A tryptophan on a target helix, next in sequence to a phenylalanine, marks the site addressed here by a nanobody (VHH). The target is a nucleotidyltransferase domain protein from Leptospira.

Target sequence: MSVIVFPKRDPFGGMSREELMEKIRFSIRDKAIQAYLFGSIARNEEHAYSDVDLILILNTKVPFLNRPELFPELLALPVELNLFVYTPQEWEKVRNQSKYPGFWKSVFEDMIPLIKNLS

Starting nanobody: QVQLQESGGGLVQAGGSLRLSCAASGSIAFIVQTDWDRQAPGKQRELVATIPFFGLIDYADSVKGRFTISRDNAKNTVYLQMNSLKPEDTAVYYCNALIFTEDDELGNYWGQGTQVTVSS

Modelled complex:
Amino acid sequence: MSVIVFPKRDPFGGMSREELMEKIRFSIRDKAIQAYLFGSIARNEEHAYSDVDLILILNTKVPFLNRPELFPELLALPVELNLFVYTPQEWEKVRNQSKYPGFWKSVFEDMIPLIKNLS
Amino acid sequence: QVQLQESGGGLVQAGGSLRLSCAASGSIAFIVQTDWDRQAPGKQRELVATIPFFGLIDYADSVKGRFTISRDNAKNTVYLQMNSLKPEDTAVYYCNALIFTEDDELGNYWGQGTQVTVSS
Repeated sequence: MSVIVFPKRDPFGGMSREELMEKIRFSIRDKAIQAYLFGSIARNEEHAYSDVDLILILNTKVPFLNRPELFPELLALPVELNLFVYTPQEWEKVRNQSKYPGFWKSVFEDMIPLIKNLS
Repeated sequence: QVQLQESGGGLVQAGGSLRLSCAASGSIAFIVQTDWDRQAPGKQRELVATIPFFGLIDYADSVKGRFTISRDNAKNTVYLQMNSLKPEDTAVYYCNALIFTEDDELGNYWGQGTQVTVSS
């Protein structure tokens, strides 16, 4: 006498939005200088297949392609994660791109800081 | 050093097609993103299309459904397929890219531009 209701696919890995954000904050604590969420989840426009799009700023000598390995707890989250890790110097060059129409302008308009006491 | 070289521009009748290429060469470790921009006479430069390494391809509203950006990673080349061209697509088209060099330095690079002229 029951109806089988299939759950919607869930870009938050079975967590609430707030629970996911807190897990991300915990995973980057003491490692990242700044962090931003962007993309459809930051705009509250997510759908079942949305990725979690995350920018981290930190000082490192690790080559760009290897930097996600600095955050194994993030990589272990049950979500589709796009992780972009920049040094502050690199981030300044990316910020300069946001002055022109394009991808980075959109990112800077929509991004949400995860570490609230940064300038 | 890194160089971007554009090709494929020219004169075409309205309704026609062109394919632009942006070939990157030099000390390239990783291309983060490539954009096509355009600038018509007397107008500001505007984004046409973007293809990031991670994330979604995007287009200006004025070209959606007519233009397609694509990438050949083996050749470090990005393409802009332009179909159903209109006179208002007449502009100098520029590629620009955000690239990590082999020295692990991030930089912005621009090509010289290629003229696209669409006659009615």

All structures are computed, and every stated effect on binding comes from a calculated interface score rather than an experiment. Numbering is sequential along each chain, not by an antibody scheme. Each trial changes the current lead, the best nanobody so far.

## Trial 1: D58E/F100Y

Binder D58 in CDR2 has no steady target contact, while F100 in CDR3 rests against target F64 and E90. The double change ranks worse and is dropped. Its placement on the target is uncertain, so contacts cannot explain the result, and neither change can be singled out.

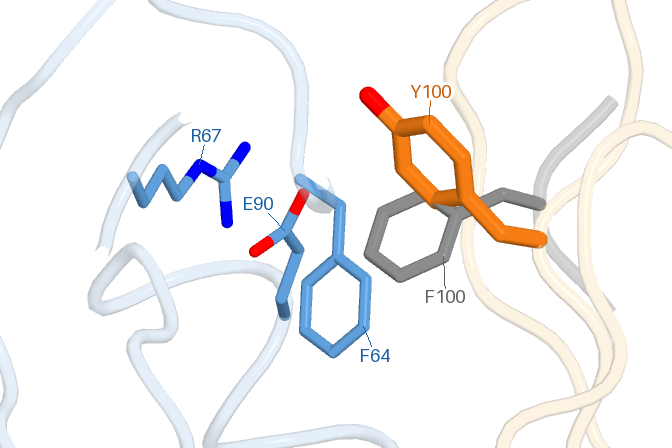
F100Y is shown with the old side chain gray, the new one orange, and target F64, R67 and E90 blue. Each close-up shows one of several predicted models, with close polar atoms joined by dashes; the text counts only contacts that most of the models share.

## Trial 2: L106I

Binder L106 in CDR3 lies against target Y86 and E90, and its backbone hydrogen-bonds to target K93. Isoleucine is inferior by the score, so leucine stays. No reliable pose emerges, leaving only the conjecture that branching nearer the backbone fits poorly here.

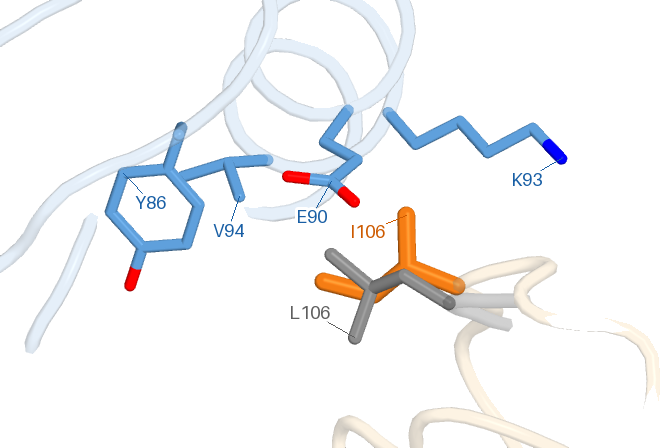
L106I appears with target Y86, E90, K93 and V94.

## Trial 3: F30L

Binder F30 in CDR1 covers target F64 and L65. With leucine the design ranks about the same, and the change is not kept. L30 touches the same residues, and binder F53 gains contact with target L65. This hydrophobic patch apparently does not require a ring at position 30.

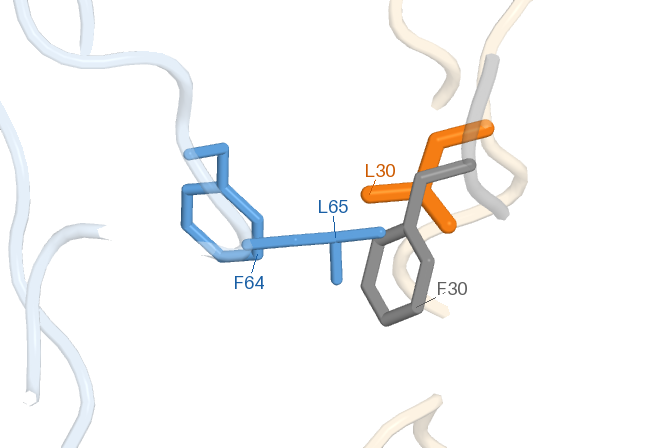
F30L is drawn beside target F64 and L65.

## Trial 4: Q33N

Binder Q33 in CDR1 contacts target F103 and W104, hydrogen-bonding to the latter. The shorter asparagine ranks better, giving a new current lead.

N33 keeps the W104 bond and F103 contact and adds a hydrogen bond to target Q97. Binder V32 now meets W104, although binder T50 leaves F103 and binder N96 loses its bond to Q97. The shorter amide may be better placed between its polar partners.

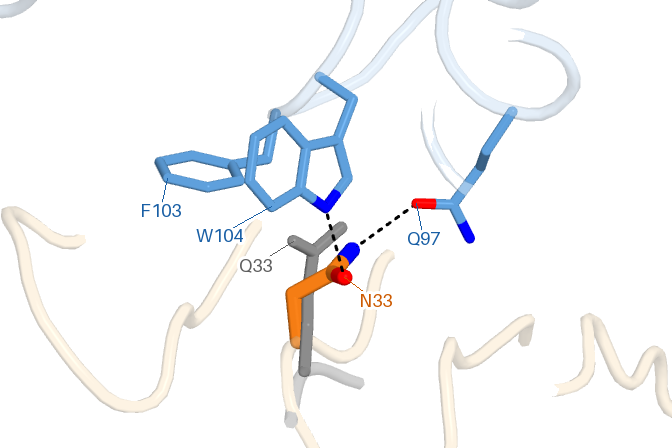
Q33N is shown with target Q97, F103 and W104.

## Trial 5: F100L

In the current lead, binder F100 touches target F64, Y86 and E90. Leucine is comparable by the score and is not adopted. L100 contacts target F64 and L65, and binder F54 reaches target N82, while binder F30 and V32 lose target F64 and W104, respectively. These gains and losses plausibly cancel.

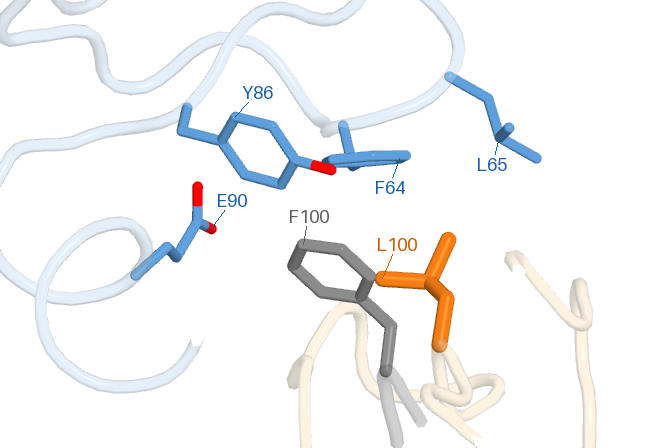
F100L appears with target F64, L65, Y86 and E90.

## Trial 6: F30G

Glycine removes the binder side chain that lies on target F64 and L65. The design ranks worse, and F30 remains. G30 makes no lasting contact. Among other shifts, binder V32 and F53 pick up F64 and L65, respectively, but this seems not to replace the lost hydrophobic cover.

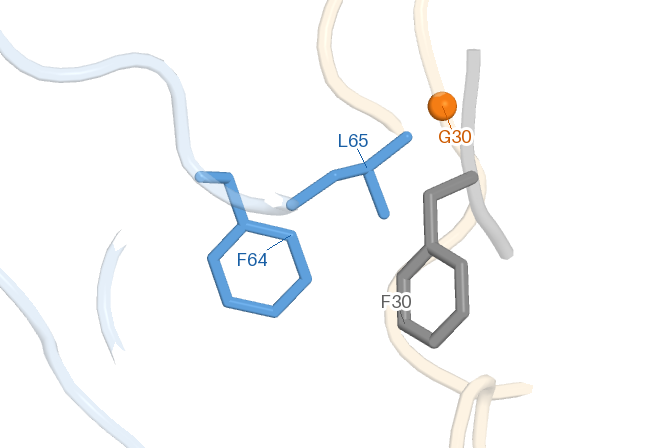
F30G is drawn with target F64 and L65.

## Trial 7: F100Y

This change adds a hydroxyl to the binder ring contacting target F64, Y86 and E90. The result is superior by the score and becomes the current lead.

Binder Y100 stays against F64 and E90, leaves Y86, and hydrogen-bonds to E90. Binder T50 and N96 recover target F103 and Q97, while binder V32 loses target W104. Tyrosine probably suits this mixed surface by offering a ring to the phenylalanine and a donor to the carboxylate. Trial 1 included the same change, but alongside D58E and without Q33N.

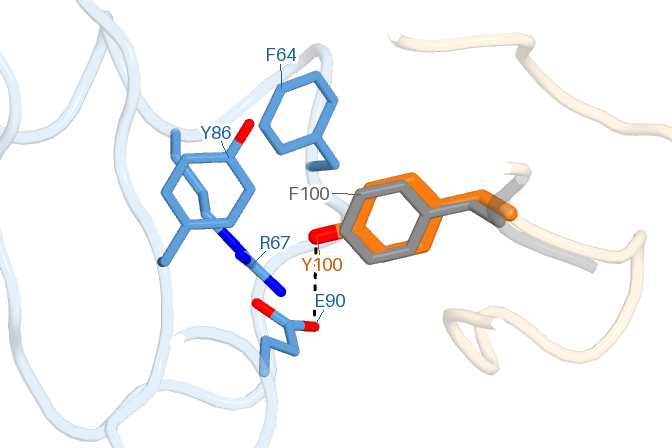
F100Y is shown with target F64, R67, Y86 and E90.

## Trial 8: F30Y

Binder F30, against target F64 and L65, likewise receives a hydroxyl. This design is inferior by the score and is set aside. Y30 retains both partners, but binder N33 and N108 lose their hydrogen bonds to target Q97. The hydroxyl gains no bond to the target and may be costly beside a nonpolar patch.

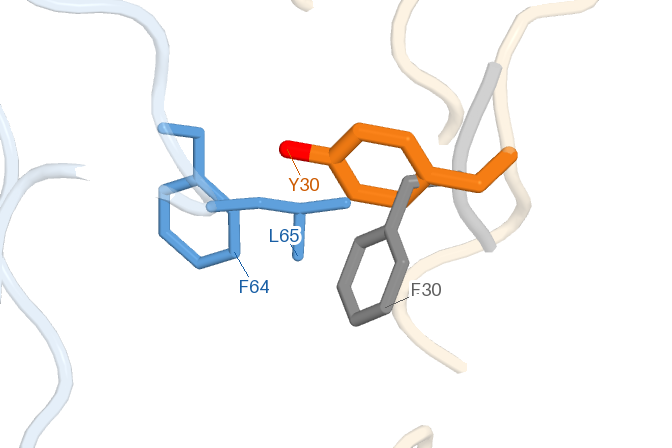
F30Y appears beside target F64 and L65.

## Trial 9: N96F

Binder N96 in CDR3 touches and hydrogen-bonds to target Q97. Phenylalanine ranks worse, so asparagine is retained. F96 still touches Q97, but its ring cannot supply that bond. Binder N33 also loses its Q97 bond, and binder W110 parts from target Y100. These losses seem to outweigh binder D104's added contact with target P63 and salt bridge to target R67.

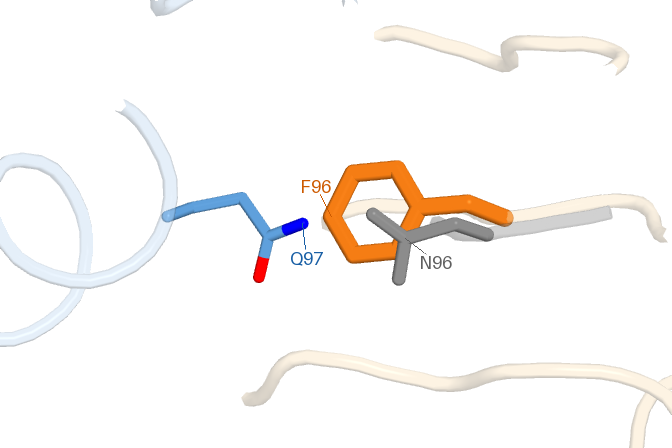
Binder N96F is drawn with target Q97.

## Trial 10: P52L

Binder P52 in CDR2 sits against target F103. With leucine the design ranks better and takes over as the current lead. L52 spans target F84 and F103, binder V32 gains target F64, and binder F53 gains target F64 and L65. Fuller burial of this largely aromatic surface is a likely reason, perhaps helped by releasing proline's backbone constraint.

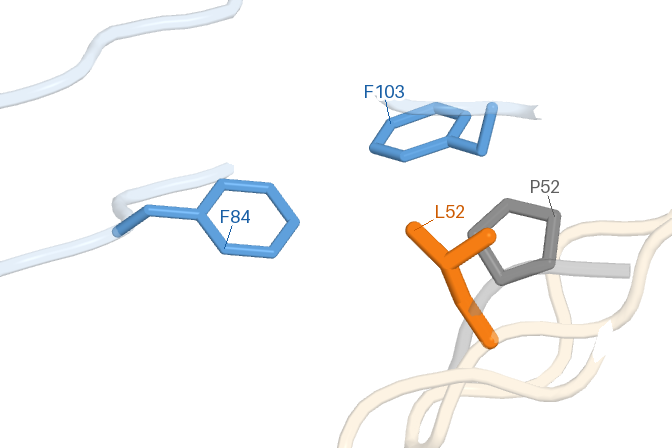
P52L is shown with target F84 and F103.

## Trial 11: D35N

Binder D35 in CDR1 contacts target G102 and hydrogen-bonds to the backbone of target F103. The neutral amide is inferior by the score and is discarded. N35 preserves the bond but loses the G102 contact. A charged carboxylate may be the better acceptor for a backbone NH.

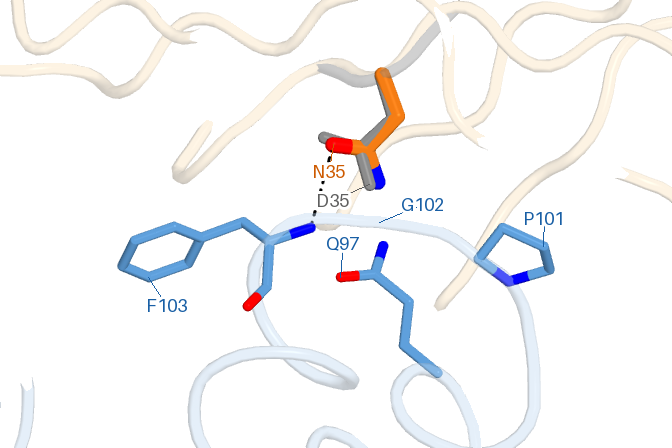
D35N appears with target Q97, P101, G102 and F103.

## Trial 12: L56R

Binder L56 in CDR2 has no consistent target partner at this stage. Arginine leaves the ranking essentially unchanged, and leucine stays. R56 forms a salt bridge with target D53, whose benefit may be offset by the cost of desolvating the charges and ordering a flexible side chain.

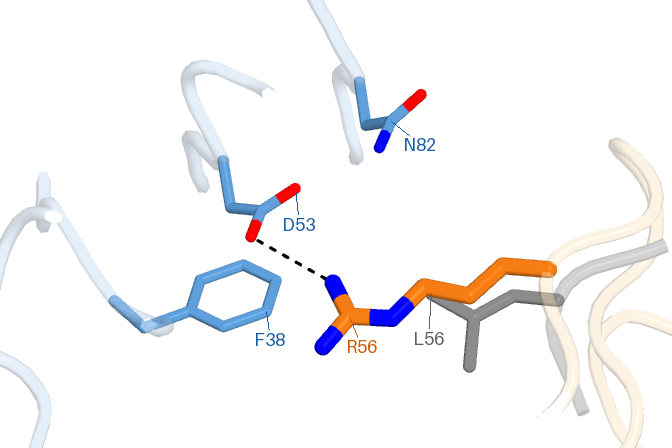
L56R is drawn with target F38, D53 and N82.

## Trial 13: D58E

Binder D58, still without a steady target contact, is lengthened by a methylene. The design ranks level with the current lead and is not kept. E58 also finds no partner, while binder N108 trades its hydrogen bond to target Q97 for one to the target K93 backbone. Neither change from trial 1 thus ranks worse alone on a later lead, suggesting that the combination or background mattered.

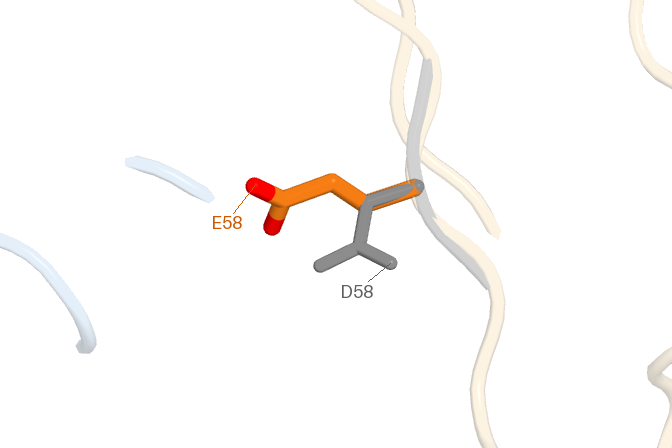
D58E is shown with no target residue near enough to draw.

## Trial 14: F53N

Binder F53 in CDR2 nestles against target F64, L65 and F84. Asparagine ranks far worse, and phenylalanine is retained. N53 has no stable contact, and binder V32 and F54 lose target F64 and N82, respectively. The ring probably anchors a hydrophobic cluster that a small polar amide cannot sustain.

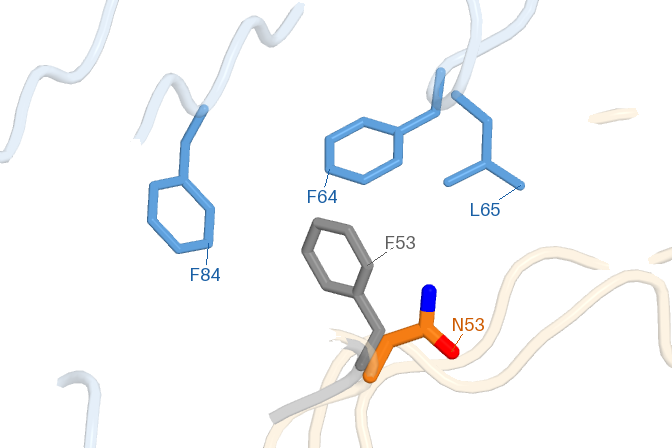
F53N appears with target F64, L65 and F84.

## Trial 15: N108D

Binder N108 in CDR3 lies against target Q97 and hydrogen-bonds to it. Aspartate is roughly equivalent by the score, so the current lead stands. D108 keeps both interactions, consistent with either side chain accepting a bond from glutamine.

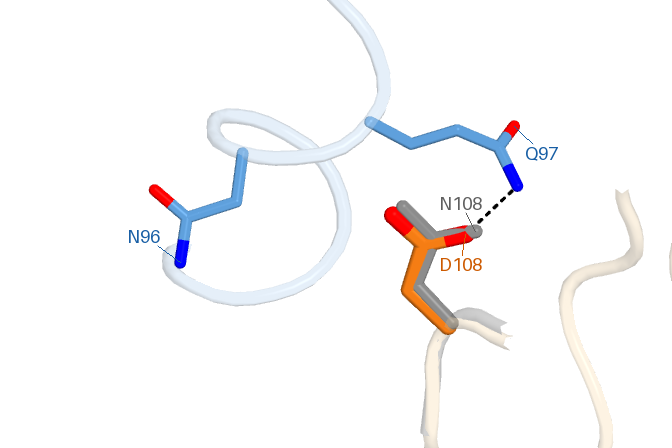
N108D is drawn with target N96 and Q97.

## Trial 16: L52V/N108G

Binder L52 touches target F84 and F103, while binder N108 bonds to target Q97. Shrinking both gives a design that is superior by the score, and both changes are kept.

V52 holds the same aromatic partners, whereas G108 only grazes Q97. Binder V32 gains target F84, and binder E105 forms a salt bridge with target K93. Valine may fit more compactly, or glycine may let CDR3 adjust, but their contributions cannot be separated.

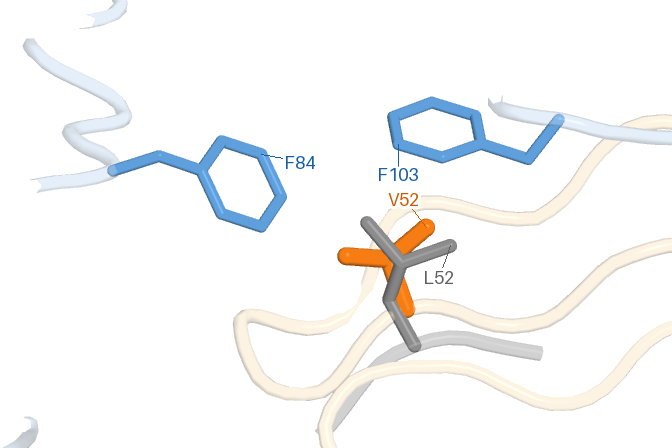
L52V is shown with target F84 and F103.

## The resulting design

The best design overall comes from trial 16 and carries Q33N/P52V/F100Y/N108G relative to the start. It ranks far better than the starting nanobody, and its interface is predicted with confidence.

Final nanobody: QVQLQESGGGLVQAGGSLRLSCAASGSIAFIVNTDWDRQAPGKQRELVATIVFFGLIDYADSVKGRFTISRDNAKNTVYLQMNSLKPEDTAVYYCNALIYTEDDELGGYWGQGTQVTVSS

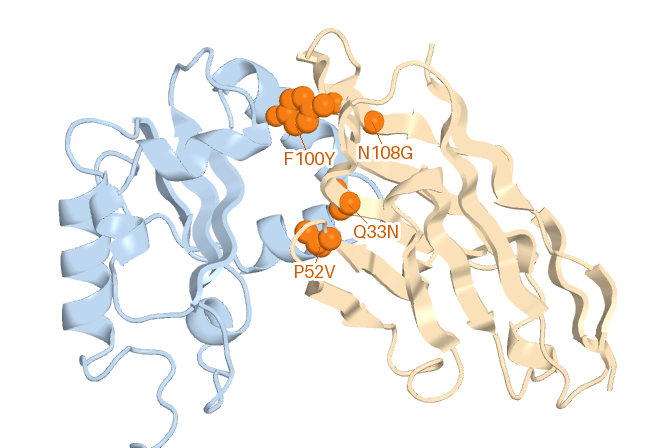
The whole final complex shows the target pale blue, the binder pale orange, and side chains that differ from the start as orange spheres.

## What the target asks of a binder

The predictions favor hydrophobic cover over target F64, L65, F84 and F103. Binder F53 appears central, supported by phenylalanine or leucine at position 30 and by leucine or valine at 52, with valine tested only alongside N108G.

Around this core, they favor well-placed polar groups on the binder: N33 for target W104, D35 for the target F103 backbone, N96 for target Q97, and Y100 for target E90. Binder L106 is preferred to isoleucine beside target Y86, though the structural reason is uncertain. A side-chain bond from binder position 108 appears dispensable in the final setting, and neither arginine at 56 nor glutamate at 58 brings a clear gain.

On the binder, the predictions argue against glycine or tyrosine at 30, a neutral amide at 35, phenylalanine at 96 and, most strongly, a small polar residue in place of the ring at 53.